Mutating a nanobody against a bacterial methyltransferase domain protein

A methionine, with its flexible, oily side chain, marks this site on a bacterial methyltransferase domain protein. It belongs to a strand that the starting nanobody meets along with nearby helices and loops. All structures and binding outcomes here are computed, and none is measured.

Target: MPATPILSDTFDAILCIHVLEHIQEDRKAIHELYRILKPGGWAGISVPIRLDQKTYEDPSITLPEERERAFGETVHVRYYGYDLVDRLSEAGFHVQMYPGKEVDELSRQKYGLRDDENIFYCTKC

Starting nanobody: DVQLVESGGGLVQPGGSLRLSCAASESISDIYFMAWYRQGPGEQRELVAVIENDGKITYADSVKGRFTISRDNAKNMVYLLMSNLRPEDTAVYYCNRLTNAPWGQGTQVTVSS

The predicted pose of the binder on its target:
Amino acid sequence: MPATPILSDTFDAILCIHVLEHIQEDRKAIHELYRILKPGGWAGISVPIRLDQKTYEDPSITLPEERERAFGETVHVRYYGYDLVDRLSEAGFHVQMYPGKEVDELSRQKYGLRDDENIFYCTKC
Amino acid sequence: DVQLVESGGGLVQPGGSLRLSCAASESISDIYFMAWYRQGPGEQRELVAVIENDGKITYADSVKGRFTISRDNAKNMVYLLMSNLRPEDTAVYYCNRLTNAPWGQGTQVTVSS
């Protein structure tokens, strides 16, 4: 998902749920999300995350069993930590984090968000 | 726009204690994640502790058993009680909402003999 044919400033809102942990070049994907959103638009991002550590990633870990041990799933390429906020900020987003149940009250009927996840609400000013 | 102001830092001896305070300019009752971060000399800012509105607390491994985060929603305050301080705890400490909202000035904690 690095470079897409989509023009800049195209979407009002994007949901990116359980996607980034599969992408080796996640920063490039995040920059593309920022680019294709309109000013005033937002992205809802959710990934498996642990708040007591920084993101762990190791590109040399490619075998499914090793990935499950390191990242929690056979197809994940990282386990995000609290510094995901920094990766999102690098792209230009203003970032807020909400418990799934709180975001569900604000958006649940409209977007079908699960209430057992933490959601990063990312806005493009 | 919640403004967060840190205070309570100072110079302490190893093994000492300090209590940091974070004063919010408006109600924190609906702010689900309140956090303390720190940034040591030449280091990147790192998370120290998170307290959620439902009482769940997460600590970085380096401070577990020594630091206690708490929140007083009635006073719009978040606290960090630091015990058994070590030289590696020397840092500027920041309060934030687990967001990239503007950082405050922070409060300096220096642990030295």

Residues are numbered sequentially along each chain, without an antibody numbering scheme. Mutations are always in the binder, and each mutant is built on and compared with the best design so far, initially the starting nanobody.

1. Problem: Were the binder to carry Y32L+N100S, how would it fare? Solution: Likely far worse. Binder Y32, in CDR1, lies against target P99 and E102, while N100, in CDR3, hydrogen-bonds to target S89 and the backbone of F93 and V95. The mutant has no reliable modelled pose. Losing the ring or shortening the polar side chain could each be responsible.

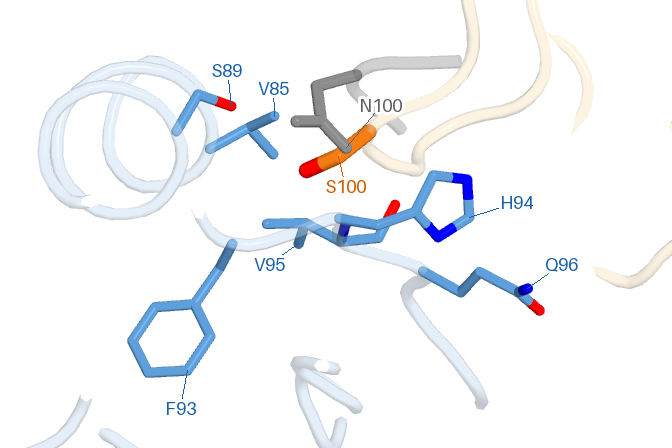
N100S laid onto the earlier pose near target S89, F93 and V95, with the old side chain gray, the new one orange and target residues blue. The close-ups each come from a single predicted structure, whose polar contacts are dashed; the discussion ignores those that don't recur across predictions.

2. Problem: Is predicted binding up, down or flat after Y32F+Y59I? Solution: Up. Without the hydroxyl, the binder's ring at 32 keeps target P99 and trades E102 for K101. Position 59, in CDR2, only grazes target D52 before and after. The framework also resettles, with binder E46 reaching target Y82 and binder Q44 releasing target K54. Neither mutation can be credited alone, and both are carried forward.

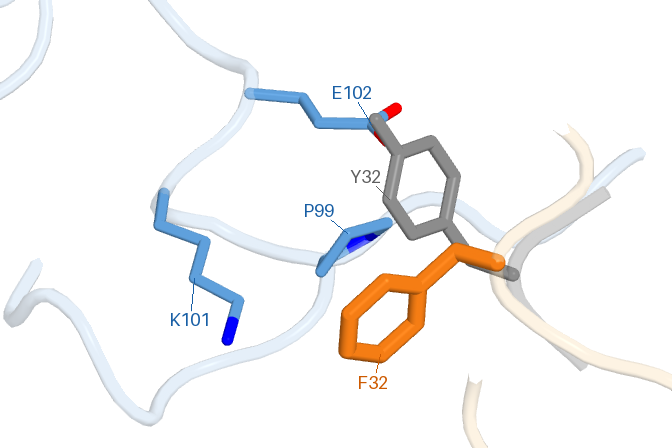
Y32F beside target P99, K101 and E102.

3. Problem: Does F33H+A101G weaken binding? Solution: Yes, greatly, the prediction says. Binder F33, in CDR1, covers target M97, Y98 and P99, and the backbone of binder A101, in CDR3, bonds to target H94. No convincing complex forms in the model. Histidine may be too polar for that patch, or glycine may loosen the loop.

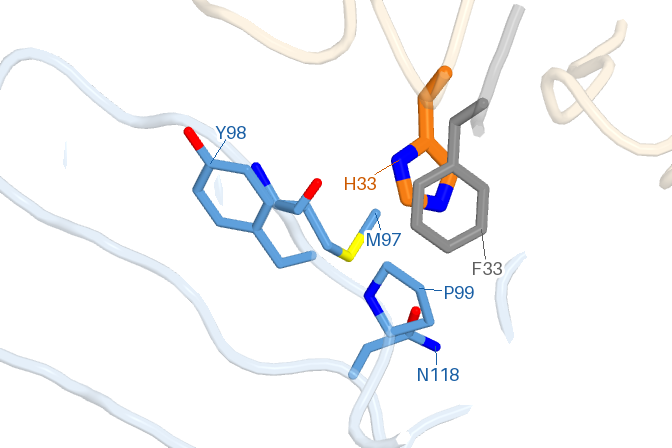
F33H with target M97, Y98, P99 and N118.

4. Problem: What does F32P do to complex formation? Solution: It is predicted to be disfavoured. Proline still touches target P99 but exchanges K101 for Y98, and binder L98 loses its backbone hydrogen bond to target Q96. Proline's short reach and constrained backbone may shift how the nanobody sits.

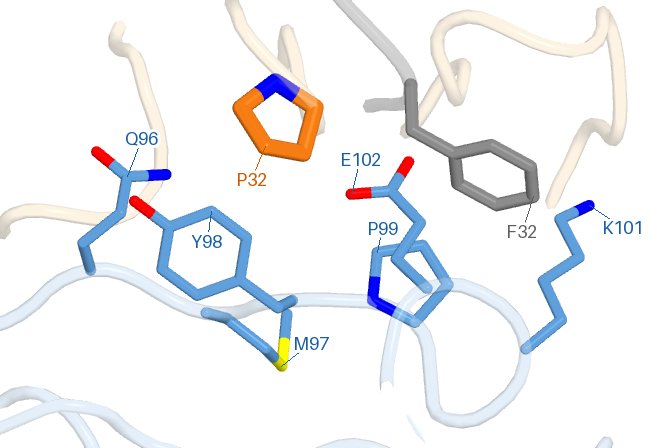
F32P among target Y98, P99 and K101.

5. Problem: How is binding affected by N100V? Solution: Very negatively, in the model, which finds no dependable pose. Valine is close to asparagine in size, but its side chain cannot hydrogen-bond. The binder amide's bonds to target S89 and the backbone of F93 and V95 therefore probably anchor CDR3.

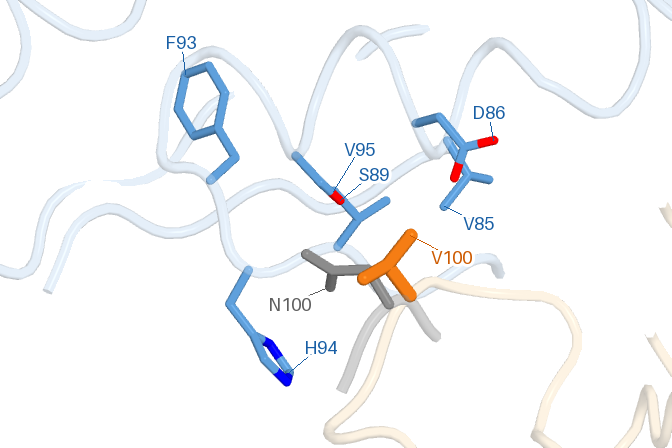
N100V near target S89, F93, H94 and V95.

6. Problem: How would a binder with D54S+R97T compare with the best design so far? Solution: Likely worse. Binder D54, in CDR2, forms a salt bridge with target K101, which neutral serine hardly reaches. In CDR3, binder R97 has a backbone bond to target Q96, whereas threonine makes no lasting contact. Either loss could account for the decline.

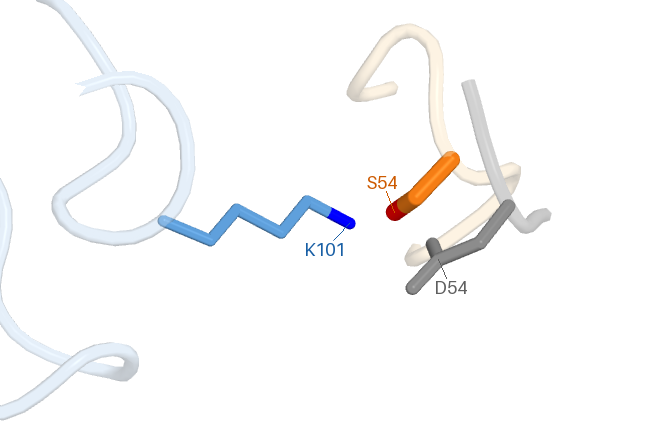
D54S opposite target K101.

7. Problem: After F33P+I59V, does predicted binding rise, fall or hold? Solution: It falls sharply, leaving no trustworthy pose. Proline removes the binder's aromatic cover over target M97, Y98 and P99. Since binder I59 only brushes target D52, F33P is the likelier cause, though this pairing cannot prove it.

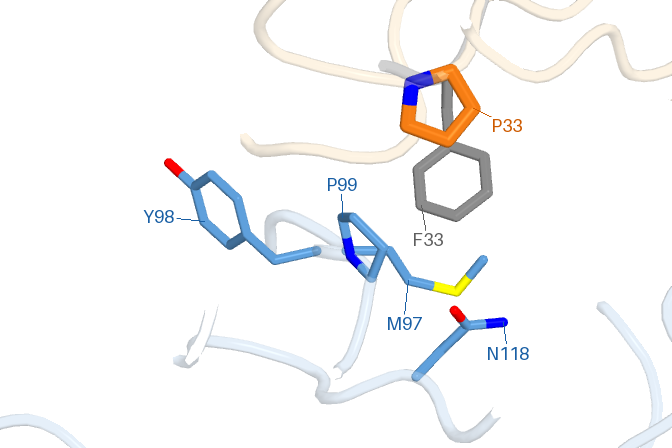
F33P laid onto the earlier pose by target M97, Y98 and P99.

8. Problem: Is binding weakened by D54Y+R97H? Solution: Yes, it is predicted to be much weaker. Tyrosine removes the charge that pairs with target K101, and histidine replaces the binder arginine whose backbone holds target Q96. The mutant cannot be placed with confidence, so the two effects stay entangled.

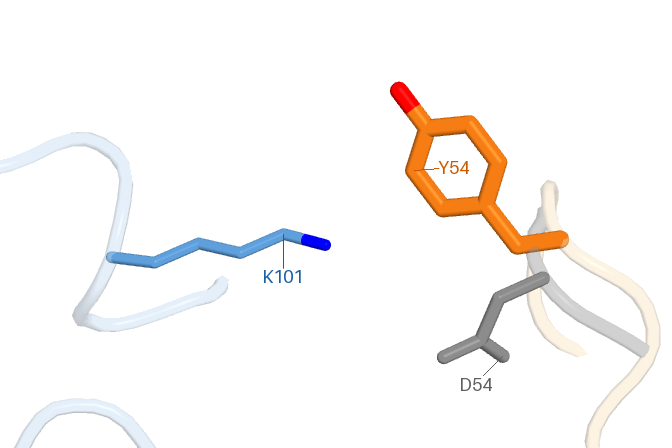
D54Y next to target K101.

9. Problem: What outcome does D54W have for complex formation? Solution: It is predicted to be strongly disfavoured, with no credible pose. A bulky, neutral indole replaces the binder carboxylate facing target K101. Together with the serine and tyrosine mutants, this suggests that the position suits a small, acidic side chain.

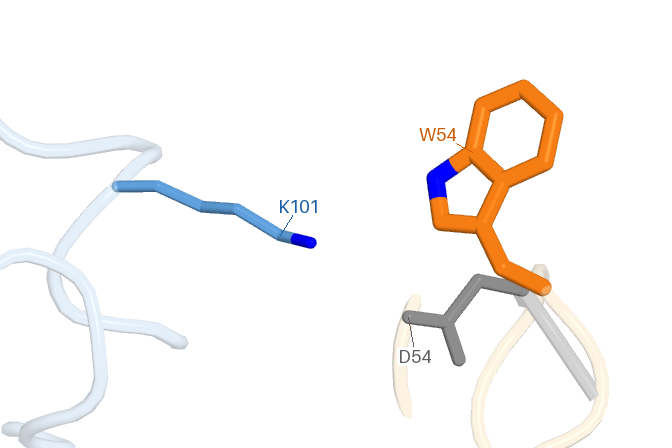
D54W laid onto the earlier pose beside target K101.

10. Problem: How does binding respond to R97Y? Solution: Very negatively, by prediction. The binder's backbone bond to target Q96 disappears, and tyrosine finds no stable partner. Binder E46 and L47 also leave target Y82 and L51, respectively. Arginine may help shape CDR3, but the contacts do not show why its side chain matters.

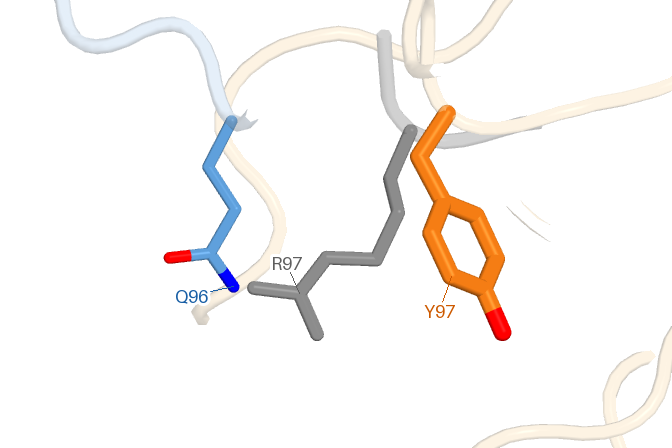
R97Y near target Q96.

11. Problem: Were the binder to carry A101R, how would it fare? Solution: Likely better. Arginine keeps alanine's backbone bond to target H94, lays its long side chain against that histidine and adds a hydrogen bond to the backbone of target F93. The extra reach plausibly secures this end of the strand. A101R is carried forward.

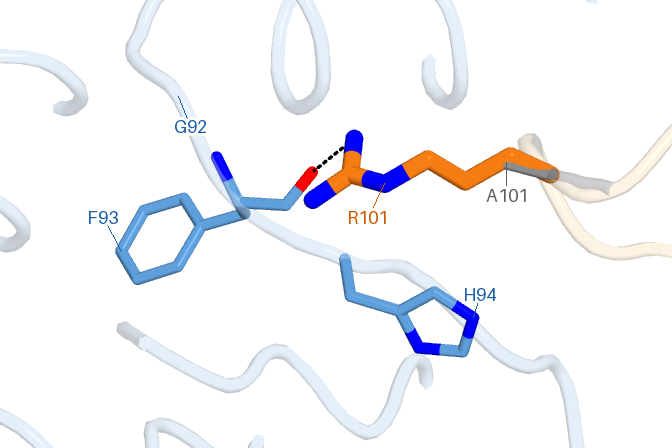
A101R alongside target F93 and H94.

12. Problem: Up, down or flat: what is predicted for binding after L98Y+R101Q? Solution: Far down. Binder L98, in CDR3, rests on target M97 and makes backbone bonds to Q96 and M97. Tyrosine reaches further, to target L51, Y82 and V85, but gives up those bonds, while binder Q101 loses hold of target F93 and H94. The larger ring may pry the loop off the strand, although R101Q could contribute.

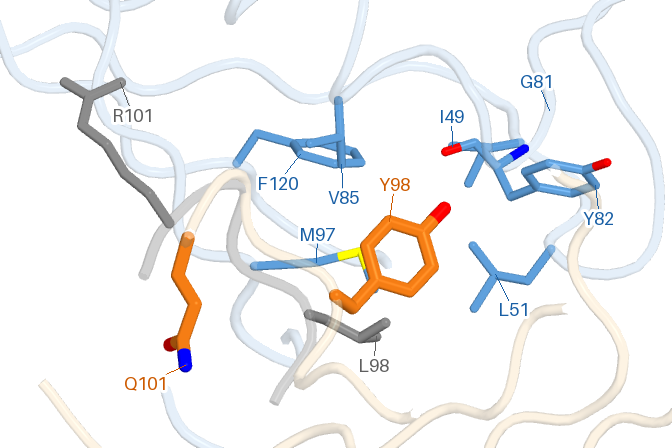
L98Y+R101Q, with target L51, Y82, V85 and M97 drawn.

13. Problem: Does F33Y+R101D weaken binding? Solution: Yes, severely, according to the model. Binder Y33 retains target M97, Y98 and P99 and adds a hydrogen bond to N118. The short binder D101 hydrogen-bonds to target H94 but loses arginine's packing and backbone bonds. The new polar contacts apparently do not compensate, and either mutation may be at fault.

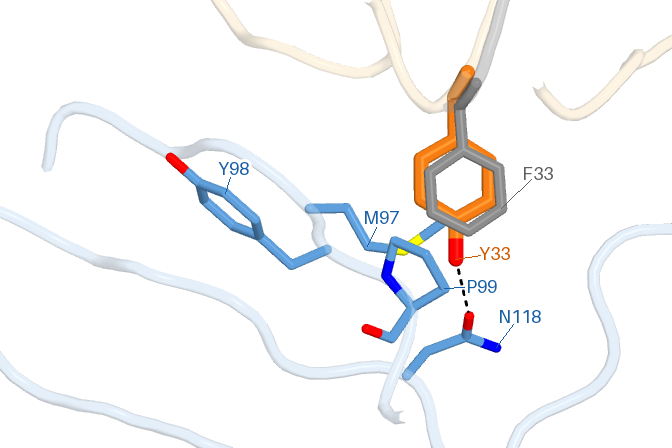
F33Y against target M97, Y98, P99 and N118.

14. Problem: What is the effect of N100R on complex formation? Solution: It is predicted to be heavily disfavoured, and no pose is reliable. Arginine can donate hydrogen bonds, but it is probably too long for asparagine's niche among target S89, F93 and V95. With serine and valine also faring poorly, both size and bonding geometry seem to matter.

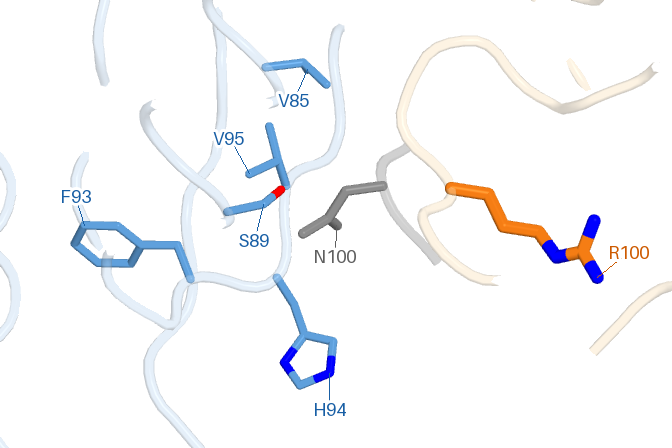
N100R amid target S89, F93, H94 and V95.

15. Problem: How is binding affected by F32Y+T58N? Solution: Negatively, the model suggests. The restored tyrosine keeps target P99 and K101 and gains a hydrogen bond to the lysine. In CDR2, binder T58 fits against target L51 and D52, which asparagine only skims. That lost packing may outweigh the new bond, though the mutations are not separated.

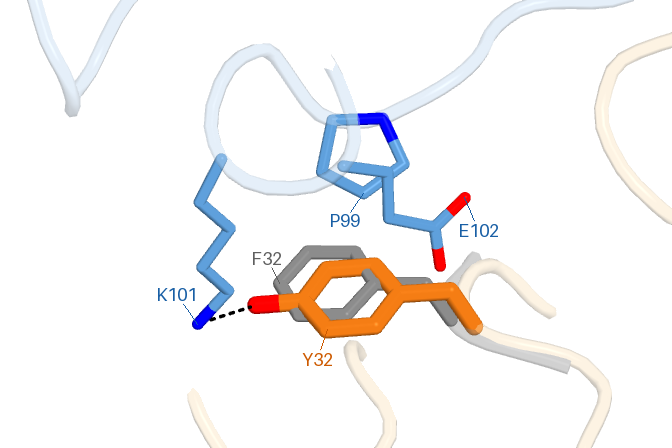
F32Y by target P99, K101 and E102.

16. Problem: How would a binder with L98I compare with the best design so far? Solution: Likely better. Isoleucine keeps leucine's backbone bonds to target Q96 and M97 and its packing against M97, while binder L47 loses touch with target L51. The contacts do not explain the gain, but β-branched residues favour extended backbones, which may suit pairing with a strand. L98I is carried forward.

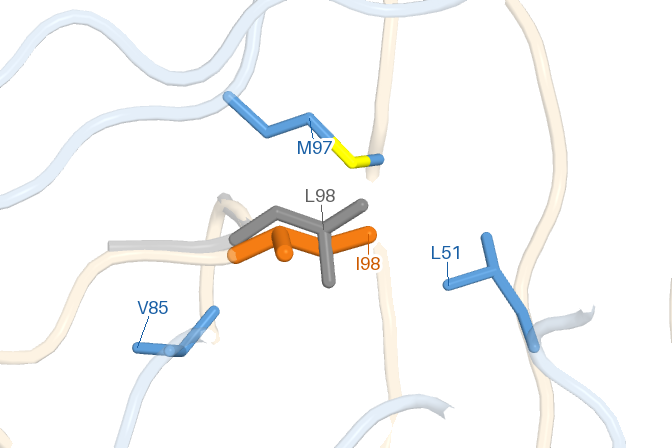
L98I near target L51, V85 and M97.

17. Problem: Is predicted binding up, down or flat after R101E? Solution: Flat. Glutamate, like arginine, lies along target H94 and bonds to it through the backbone, although binder N100 loses its hydrogen bond to target S89. Reach appears to count for more than the sign of the charge. Arginine stays.

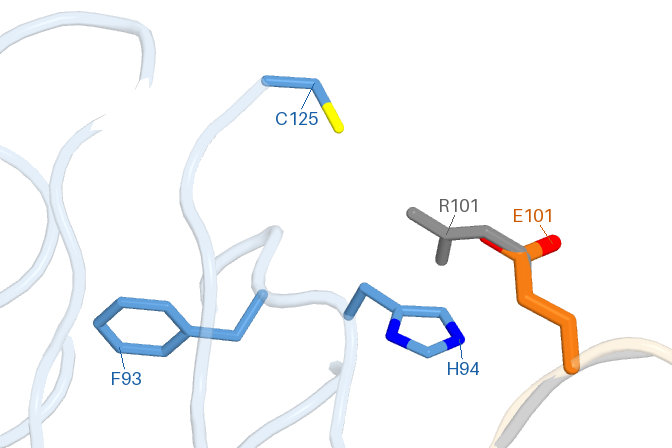
R101E beside target F93, H94 and C125.

18. Problem: Does R97Y+I98Y weaken binding? Solution: Yes, a large loss is predicted, with no believable pose. Bulky rings replace the binder residues whose backbones pair with target Q96 and M97. R97Y is already unfavourable alone, and tyrosine at 98 may further disturb the pairing.

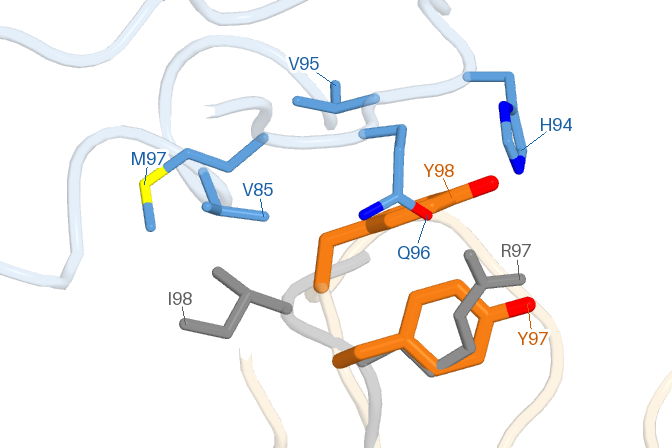
R97Y+I98Y laid onto the earlier pose along target V95, Q96 and M97.

The best design overall carries Y32F+Y59I+L98I+A101R. It has a confidently modelled interface and is predicted to bind far better than the starting nanobody.

Final nanobody: DVQLVESGGGLVQPGGSLRLSCAASESISDIFFMAWYRQGPGEQRELVAVIENDGKITIADSVKGRFTISRDNAKNMVYLLMSNLRPEDTAVYYCNRITNRPWGQGTQVTVSS

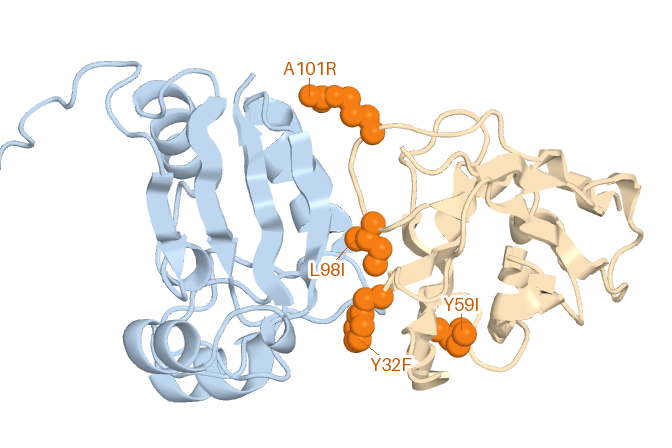
The final complex, with the target pale blue, the binder pale orange and side chains that differ from the start as orange spheres.

The predictions favour a binder whose CDR3 runs along the target strand from H94 to M97 and keeps its backbone hydrogen bonds. That means arginine at binder position 97, isoleucine at 98 against target M97, and asparagine at 100 for target S89 and the neighbouring backbone. Position 101 suits a long side chain that can lie on target H94, with arginine and glutamate about equal.

In CDR1, the predictions favour phenylalanines at binder positions 32 and 33, covering the target from M97 to P99 and reaching K101. In CDR2 they support keeping T58 against target L51 and D52. They also support keeping binder D54, although its salt bridge to target K101 is not evident in the final model. The framework completes the interface, with binder E46 and L47 against target Y82, and binder D61 and K64 at target D52.

The changes to avoid, by these predictions, are replacing binder N100, putting proline in the CDR1 aromatic positions, and placing bulky rings at binder 54, 97 or 98. New contacts seem to be a poor trade when they cost the backbone pairing with the target strand.